The target was the arthropod Trafficking protein particle complex subunit 2-like protein.

Target sequence: MAACISIIAKNNSPLYIATADLDKEIELQYRVNASLDVVEEKCLQKQTPDSRDLYLGLLYATETYKIYGYVTNTKVKFIIIIDSSNTSFRENEVRTMFRNLHNLYSDAVCNPFYIPGEQLTSKNFDKNVRSIINGM

Starting nanobody, numbered sequentially along the chain: QVKLQESGGGLVQPGGSLRLSCASSVPLFSLTVMGWYRQAPGKQRELVAGILRNGSTLYADSVKGRFTISRDDAKNTVFLQMNSLTTEDTAVYYCNAFLLDGADLYEYWGQGTQVTVSS

Predicted starting complex, target first:
Amino acid sequence: MAACISIIAKNNSPLYIATADLDKEIELQYRVNASLDVVEEKCLQKQTPDSRDLYLGLLYATETYKIYGYVTNTKVKFIIIIDSSNTSFRENEVRTMFRNLHNLYSDAVCNPFYIPGEQLTSKNFDKNVRSIINGM
Amino acid sequence: QVKLQESGGGLVQPGGSLRLSCASSVPLFSLTVMGWYRQAPGKQRELVAGILRNGSTLYADSVKGRFTISRDDAKNTVFLQMNSLTTEDTAVYYCNAFLLDGADLYEYWGQGTQVTVSS
Repeated sequence: MAACISIIAKNNSPLYIATADLDKEIELQYRVNASLDVVEEKCLQKQTPDSRDLYLGLLYATETYKIYGYVTNTKVKFIIIIDSSNTSFRENEVRTMFRNLHNLYSDAVCNPFYIPGEQLTSKNFDKNVRSIINGM
Repeated sequence: QVKLQESGGGLVQPGGSLRLSCASSVPLFSLTVMGWYRQAPGKQRELVAGILRNGSTLYADSVKGRFTISRDDAKNTVFLQMNSLTTEDTAVYYCNAFLLDGADLYEYWGQGTQVTVSS
């Protein structure tokens, strides 16, 4: 089970956040926002023509959390936070979570009534993201 | 060796104010994110306030409007101004820093300072 999934626009405005434990939401928002500097650093390092991998890997870790990043070609950032005590999550599983999240995001923004840059408030989108949090 | 040293804690009456300081030996240009956590007896440590590299701040709902985090880069110091204190604010307060070194992020903690709000 993931601790947090977040989607951040190119201009760093928040588009979406879901946390498994609402009592931890403020700390997880803090971790997401702190990670954006690391995302920018890694994006600058990946500006080669041969880089096609959207997955940034582990951005940083604390004693409690591991924070992973992924950036779309349109510079939308996905952040997934895993509890450090959760040894069942491996890199391949984190990559799968990001691919599933990217598919959900793409479906949501392909709606002709969605205004780019606005928050993702669809109930169905939230339900599907929370299924990713739960490992489904 | 990075050291974080908190000061400014103590005993204060409800409705009072305290200002916590955290002096850091982390080089200023490498310091990216600072925060204050607190831990009450028998409870888990929780984030109270954070300040990002760009100066943006975050606050726990329980302290929003009463607490203000700030930093003085010339003095390598972060502050927590605590106003309108209640007994629920009694805890050990810890300074926290994340040092960004290239793509690596390192976490550091201070030793803590006791804040007691009591009539």

All structures were models, and each gain, loss or tie in binding was computed rather than measured.

Round 1 made V33F/R53M in the binder. V33, in CDR1, had packed on target Y30, and R53, in CDR2, had formed a salt bridge with target D37. Predicted affinity stayed about level, so the starting design remained the running best. F33 reached target A34 as well as Y30, while M53 held no steady contact. Binder F98 shifted from target Y30 to Y60, and binder Q44 lost its hydrogen bond to target K24. New packing may have offset the lost polar contacts.

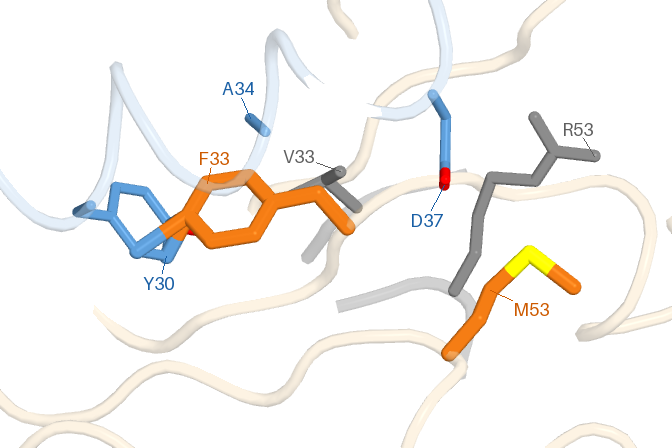
V33F/R53M near target Y30, A34 and D37, with old side chains gray, new ones orange and target residues blue. Each close-up shows one of several predicted models, with close polar atoms joined by dashes; the text counts only contacts that most of the models share.

Round 2 tried N96W/F98W/L105V in CDR3. N96 had grazed target Y30, F98 had packed against it, and L105 had rested on target Y60. The variant was a poorer predicted binder and could not be placed confidently on the target. The tryptophans may have crowded Y30, or the shorter valine may have fallen short of Y60.

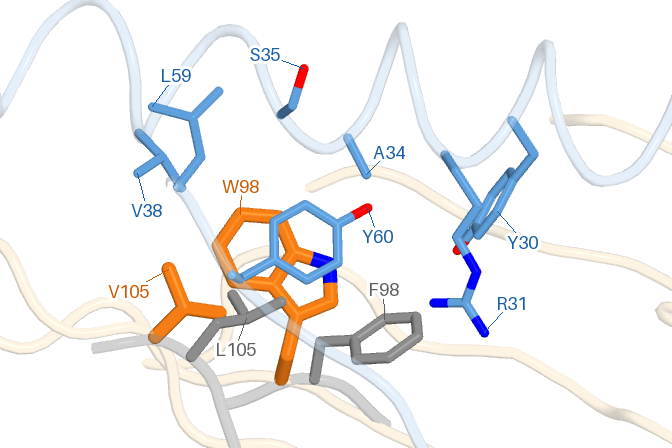
F98W/L105V among target Y30, A34, V38 and Y60.

In round 3 the replacements were G50M/E107Q. G50, in CDR2, had lain at the edge of target Y30, and E107, in CDR3, had made a salt bridge with target R31. Predicted affinity fell, and no reliable pose emerged. Glutamine lacks the charge that paired with R31, and methionine adds bulk where there had been no side chain; either could have been responsible.

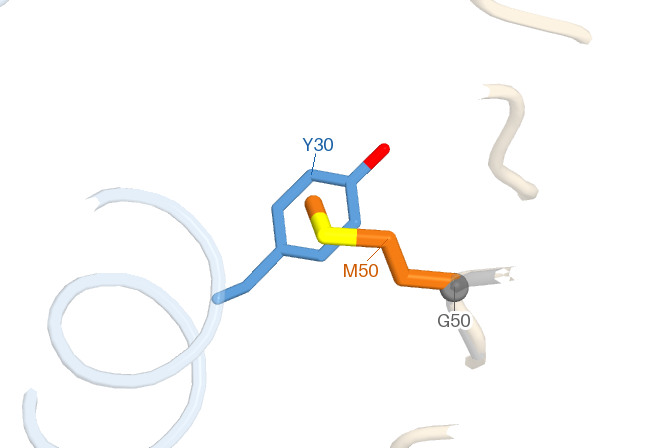
G50M beside target Y30, with the variant laid onto the earlier design's pose.

Round 4 combined G50S/N96G, at binder positions that had both only brushed target Y30. The pair was predicted to impair binding, and its placement was uncertain. Such light contacts did little to explain the result. Serine may have intruded on Y30, or glycine may have loosened the base of CDR3.

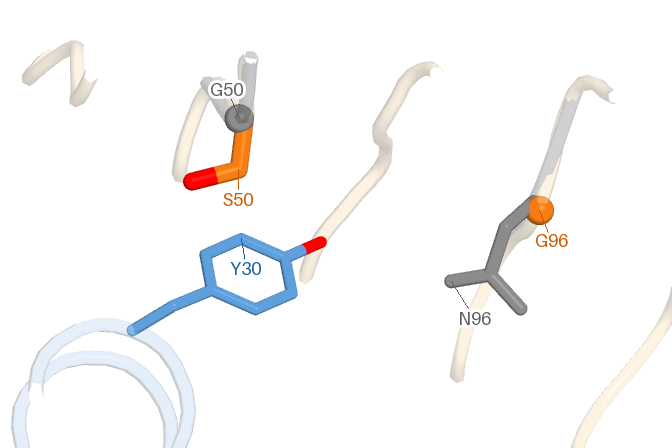
G50S/N96G around target Y30, superimposed on the earlier pose.

Round 5 made G50E/L52F in CDR2. Whereas G50 had scarcely met target Y30, L52 had packed on Y30, N33 and A34 along a target helix. This design was inferior by the score and had no dependable pose. Burying a carboxylate beside Y30 could have been costly, as could fitting a rigid ring into the leucine's space.

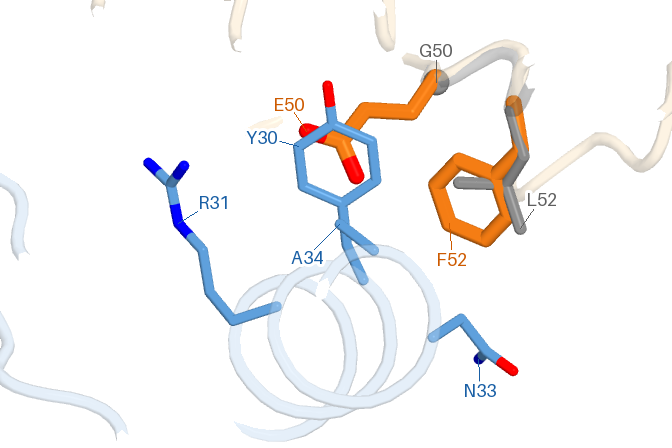
G50E/L52F near target Y30, N33 and A34, overlaid on the earlier pose.

L100I/L105V/E107R followed in round 6. In the binder's CDR3, L100 had packed on target V38, L105 on Y60, and E107 had paired with R31. The replacements were expected to reduce affinity, and the model settled on no clear arrangement. Placing a positive charge opposite R31 was a plausible cause, though isoleucine and valine, which branch closer to the backbone than leucine, may also have packed less well.

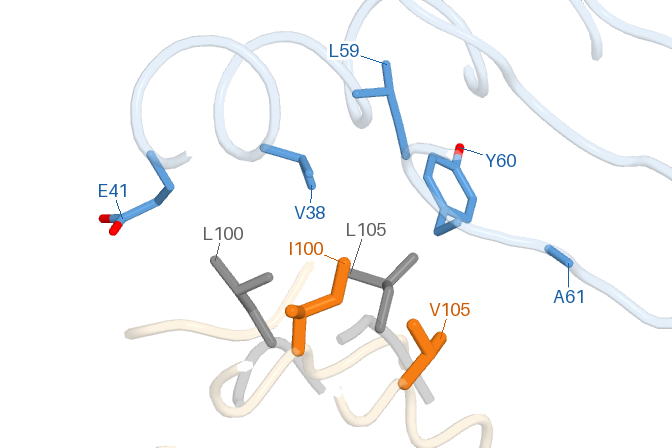
L100I/L105V near target V38 and Y60, laid onto the earlier pose.

Round 7 tested L105R/E107S, replacing the binder's leucine on target Y60 and its glutamate partner for target R31. Predicted affinity dropped, with the binding geometry left unresolved. Together the replacements removed a negative charge and added a positive one near R31, which probably suited that basic patch poorly.

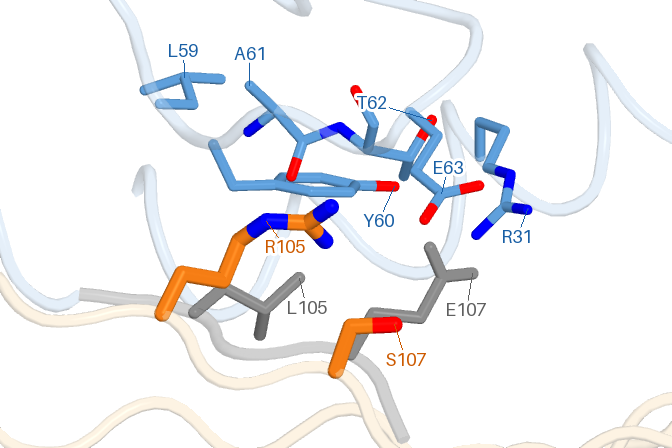
L105R/E107S near target R31, Y60 and T62, superimposed on the earlier pose.

Round 8 introduced G50F/L52H. Binder G50 had made only glancing contact with target Y30, while L52 had covered Y30, N33 and A34. The result was a poorer predicted binder whose position on the target was unclear. Phenylalanine may have taken room that Y30 needed, and histidine offered a more polar surface than leucine.

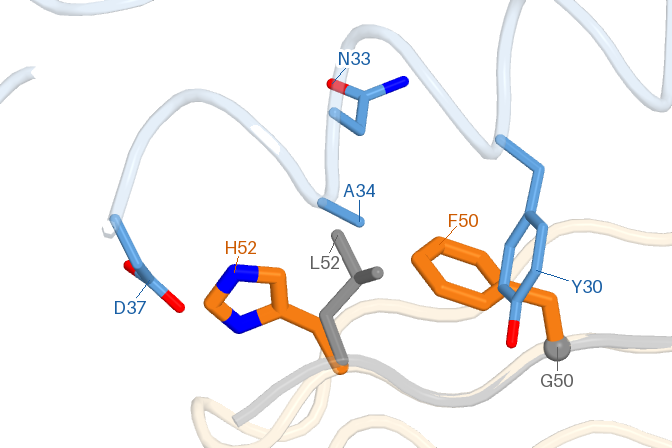
G50F/L52H beside target Y30, N33 and A34, overlaid on the earlier pose.

Round 9 brought G50W/L52E/E107Y. The binder's glycine had bordered target Y30, its leucine had packed on Y30, N33 and A34, and its glutamate had bridged to R31. The combination was predicted to impair binding and gave no trustworthy pose. Bulk near Y30, an acid near target D37 and the loss of the R31 charge pair were all possible causes.

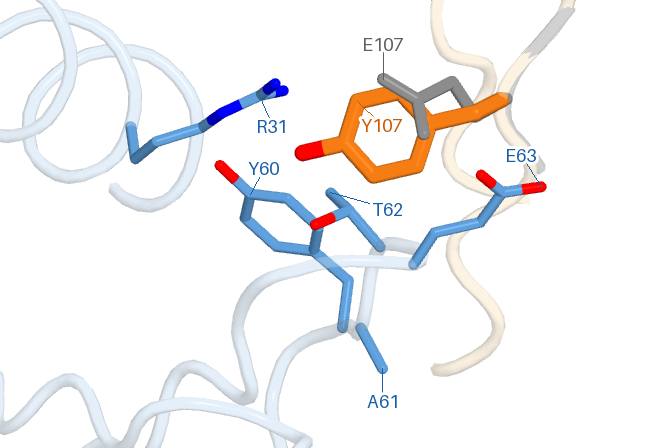
E107Y near target R31, Y60 and T62, laid onto the earlier pose.

Round 10 made the conservative replacements F98Y/L105I, where the binder had packed on target Y30 and Y60, respectively. Predicted affinity fell, and the complex could not be modelled with confidence. Since the changes amounted to an added hydroxyl and a moved methyl branch, at least one of these sites seemed sensitive to fine details of side-chain structure.

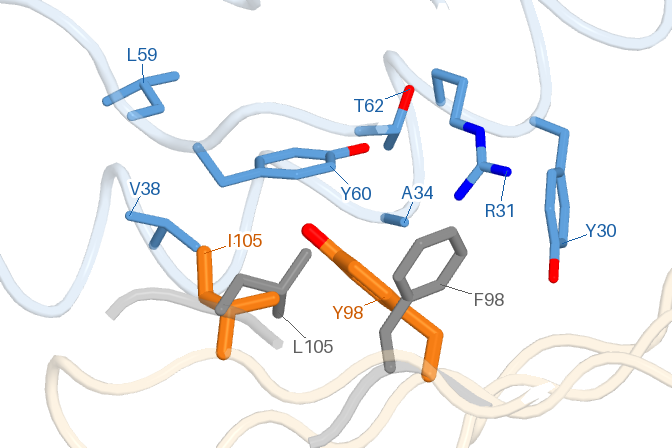
F98Y/L105I among target Y30, R31, V38 and Y60.

Round 11 paired R53S/L105Y. Binder R53 had packed on target D37 and formed a salt bridge with it, and L105 had lain against target Y60. Predicted affinity rose sharply, and this design became the running best. S53 only grazed D37, but Y105 packed on target Y60 and T62 and hydrogen-bonded to R31. In the binder's framework, Y37 gained a hydrogen bond to target E27, while CDR2's L58 came to pack on target I26. The tyrosine's longer reach and polar tip offered a likely explanation, although neither replacement was tested alone.

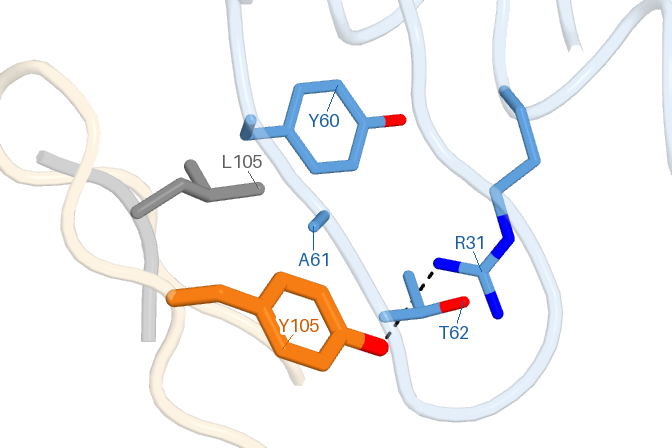
L105Y with target R31, Y60 and T62.

Round 12 applied G35W/L100N/Y105E to that design. G35, in CDR1, had just touched target Y30; L100 had packed on target V38 and Y60; and Y105 had engaged R31, Y60 and T62. The variant was far inferior by the score, with no credible pose. Polar side chains probably served the hydrophobic V38 and Y60 surface badly, and tryptophan may have collided with Y30.

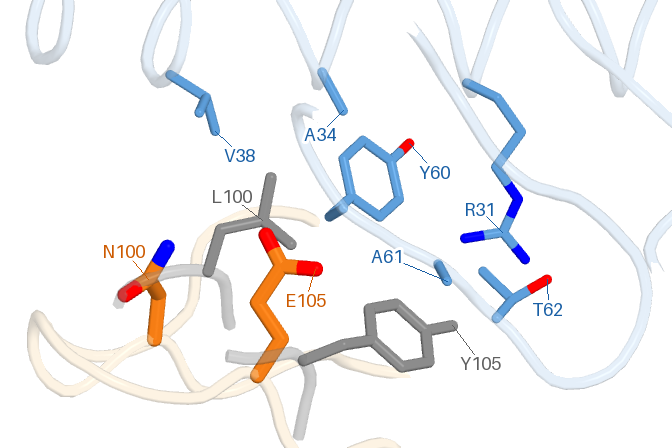
L100N/Y105E near target R31, V38 and Y60, superimposed on the earlier pose.

Round 13 made L52P/L58S in CDR2. In the running best, L52 had packed on target N33 and A34, and L58 on target I26 and Q29. The pair was expected to reduce affinity greatly, and its placement was unreliable. Both replacements withdrew leucine packing from the target helix, and proline may also have distorted the binder's backbone.

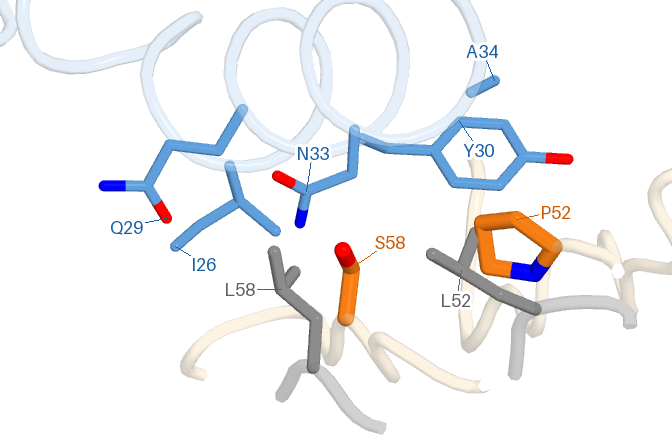
L52P/L58S along target I26, Q29, N33 and A34.

Round 14 tried L28T/Y105L. L28, in CDR1, had no lasting target contact, while Y105 had hydrogen-bonded to target R31 and packed on Y60 and T62. This was a better predicted binder, and it took over as the running best, with S53 carried along. T28 made no steady contact either, and the restored L105 packed on target A34, V38 and Y60. Binder T32 gained packing on target D37, and V33 on A34, while the backbone hydrogen bond to target Y30 passed from binder M34 to G35. Binder L52 lost contact with target A34, and L100 with Y60. The interface appeared to have resettled, perhaps because threonine altered CDR1 or because leucine nestled better between the target's helix and strand. Tyrosine at 105 was evidently not essential.

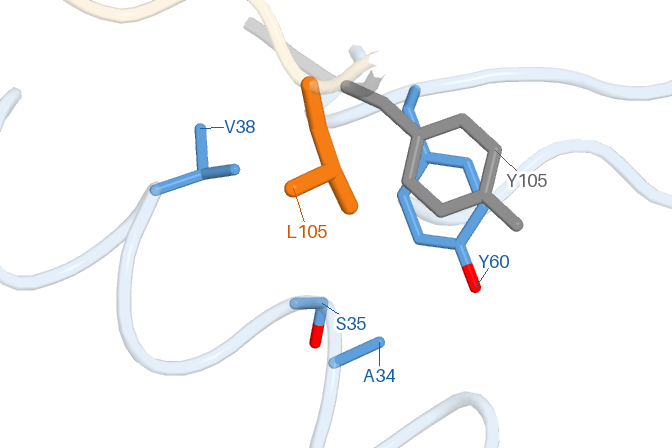
Y105L near target A34, V38 and Y60, with the old binder laid onto the new pose.

Round 15 combined L31Y/T32S/S53R. Binder L31 had held no steady contact, T32 had packed on target D37, and S53 had skimmed target N33 and D37. The replacements were predicted to improve binding and were carried forward as the running best. Y31 also lacked a steady contact, but S32 packed on target A34 and D37 and hydrogen-bonded to D37, while R53 restored the salt bridge to that aspartate. Binder Q44 lost its hydrogen bond to target K24, and packing was lost between binder L52 and target Y30 and between binder A103 and target E41. Better polar pairing around D37 may have outweighed those losses, though no single replacement could be credited.

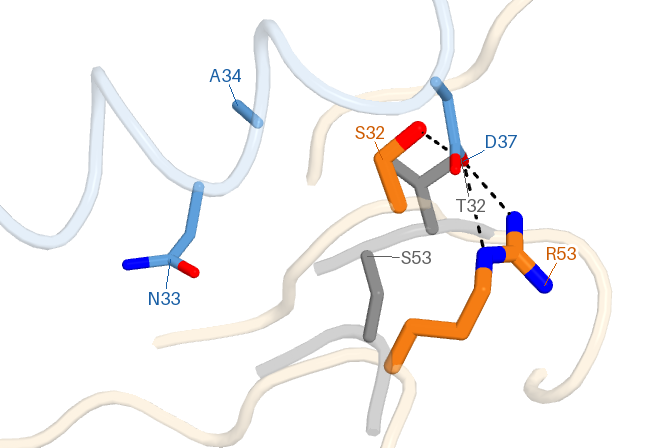
T32S/S53R with target N33, A34 and D37.

Round 16 tested Y59I/L100K. Binder Y59 had lightly touched target I26, and L100 had packed on target D37 and V38. Predicted affinity was essentially unchanged, so the running best stood. I59 likewise only grazed I26. K100 kept the packing on D37 and exchanged the V38 contact for a salt bridge with target E41, possibly an even trade.

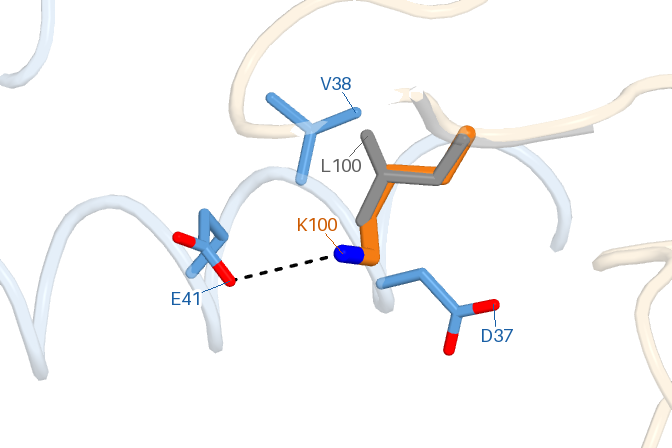
L100K with target D37, V38 and E41.

The best design overall came from round 15 and was a far better predicted binder than the start, with a confidently modelled interface. Because positions 53 and 105 had returned to their original residues, it differed only by L28T/L31Y/T32S, all in CDR1. Of these, only S32 steadily touched the target, so the other replacements may have acted through loop shape, if at all.

Final sequence: QVKLQESGGGLVQPGGSLRLSCASSVPTFSYSVMGWYRQAPGKQRELVAGILRNGSTLYADSVKGRFTISRDDAKNTVFLQMNSLTTEDTAVYYCNAFLLDGADLYEYWGQGTQVTVSS

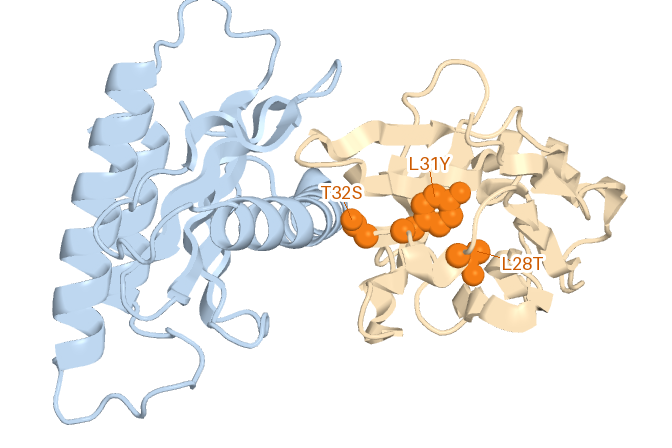
The whole final complex, with the target pale blue, the binder pale orange and side chains that differ from the start as orange spheres.

The predictions favored a binder that enclosed target Y30 with hydrophobic and aromatic side chains: V33, Y37, L47, L58 and F98, supported by hydrogen bonds from N96 and the G35 backbone. Binder L52 extended the packing to target N33. The target's A34, V38 and Y60 patch suited leucine at binder position 105, where tyrosine also served. At position 100, leucine or a lysine reaching target E41 fared similarly.

Around this core, the predictions favored complementary polar groups: binder E107 opposite target R31, binder Y37 hydrogen-bonding to target E27 and R31, and binder S32 and R53 at target D37, although the R53 salt bridge could be given up in some combinations. They disfavored every design that replaced binder G50, L52, N96, F98 or E107, put tryptophan at 35 or serine at 58, or placed valine, isoleucine or a charged residue at 105. Those replacements always came with others, so the caution applied most firmly to the combinations tried.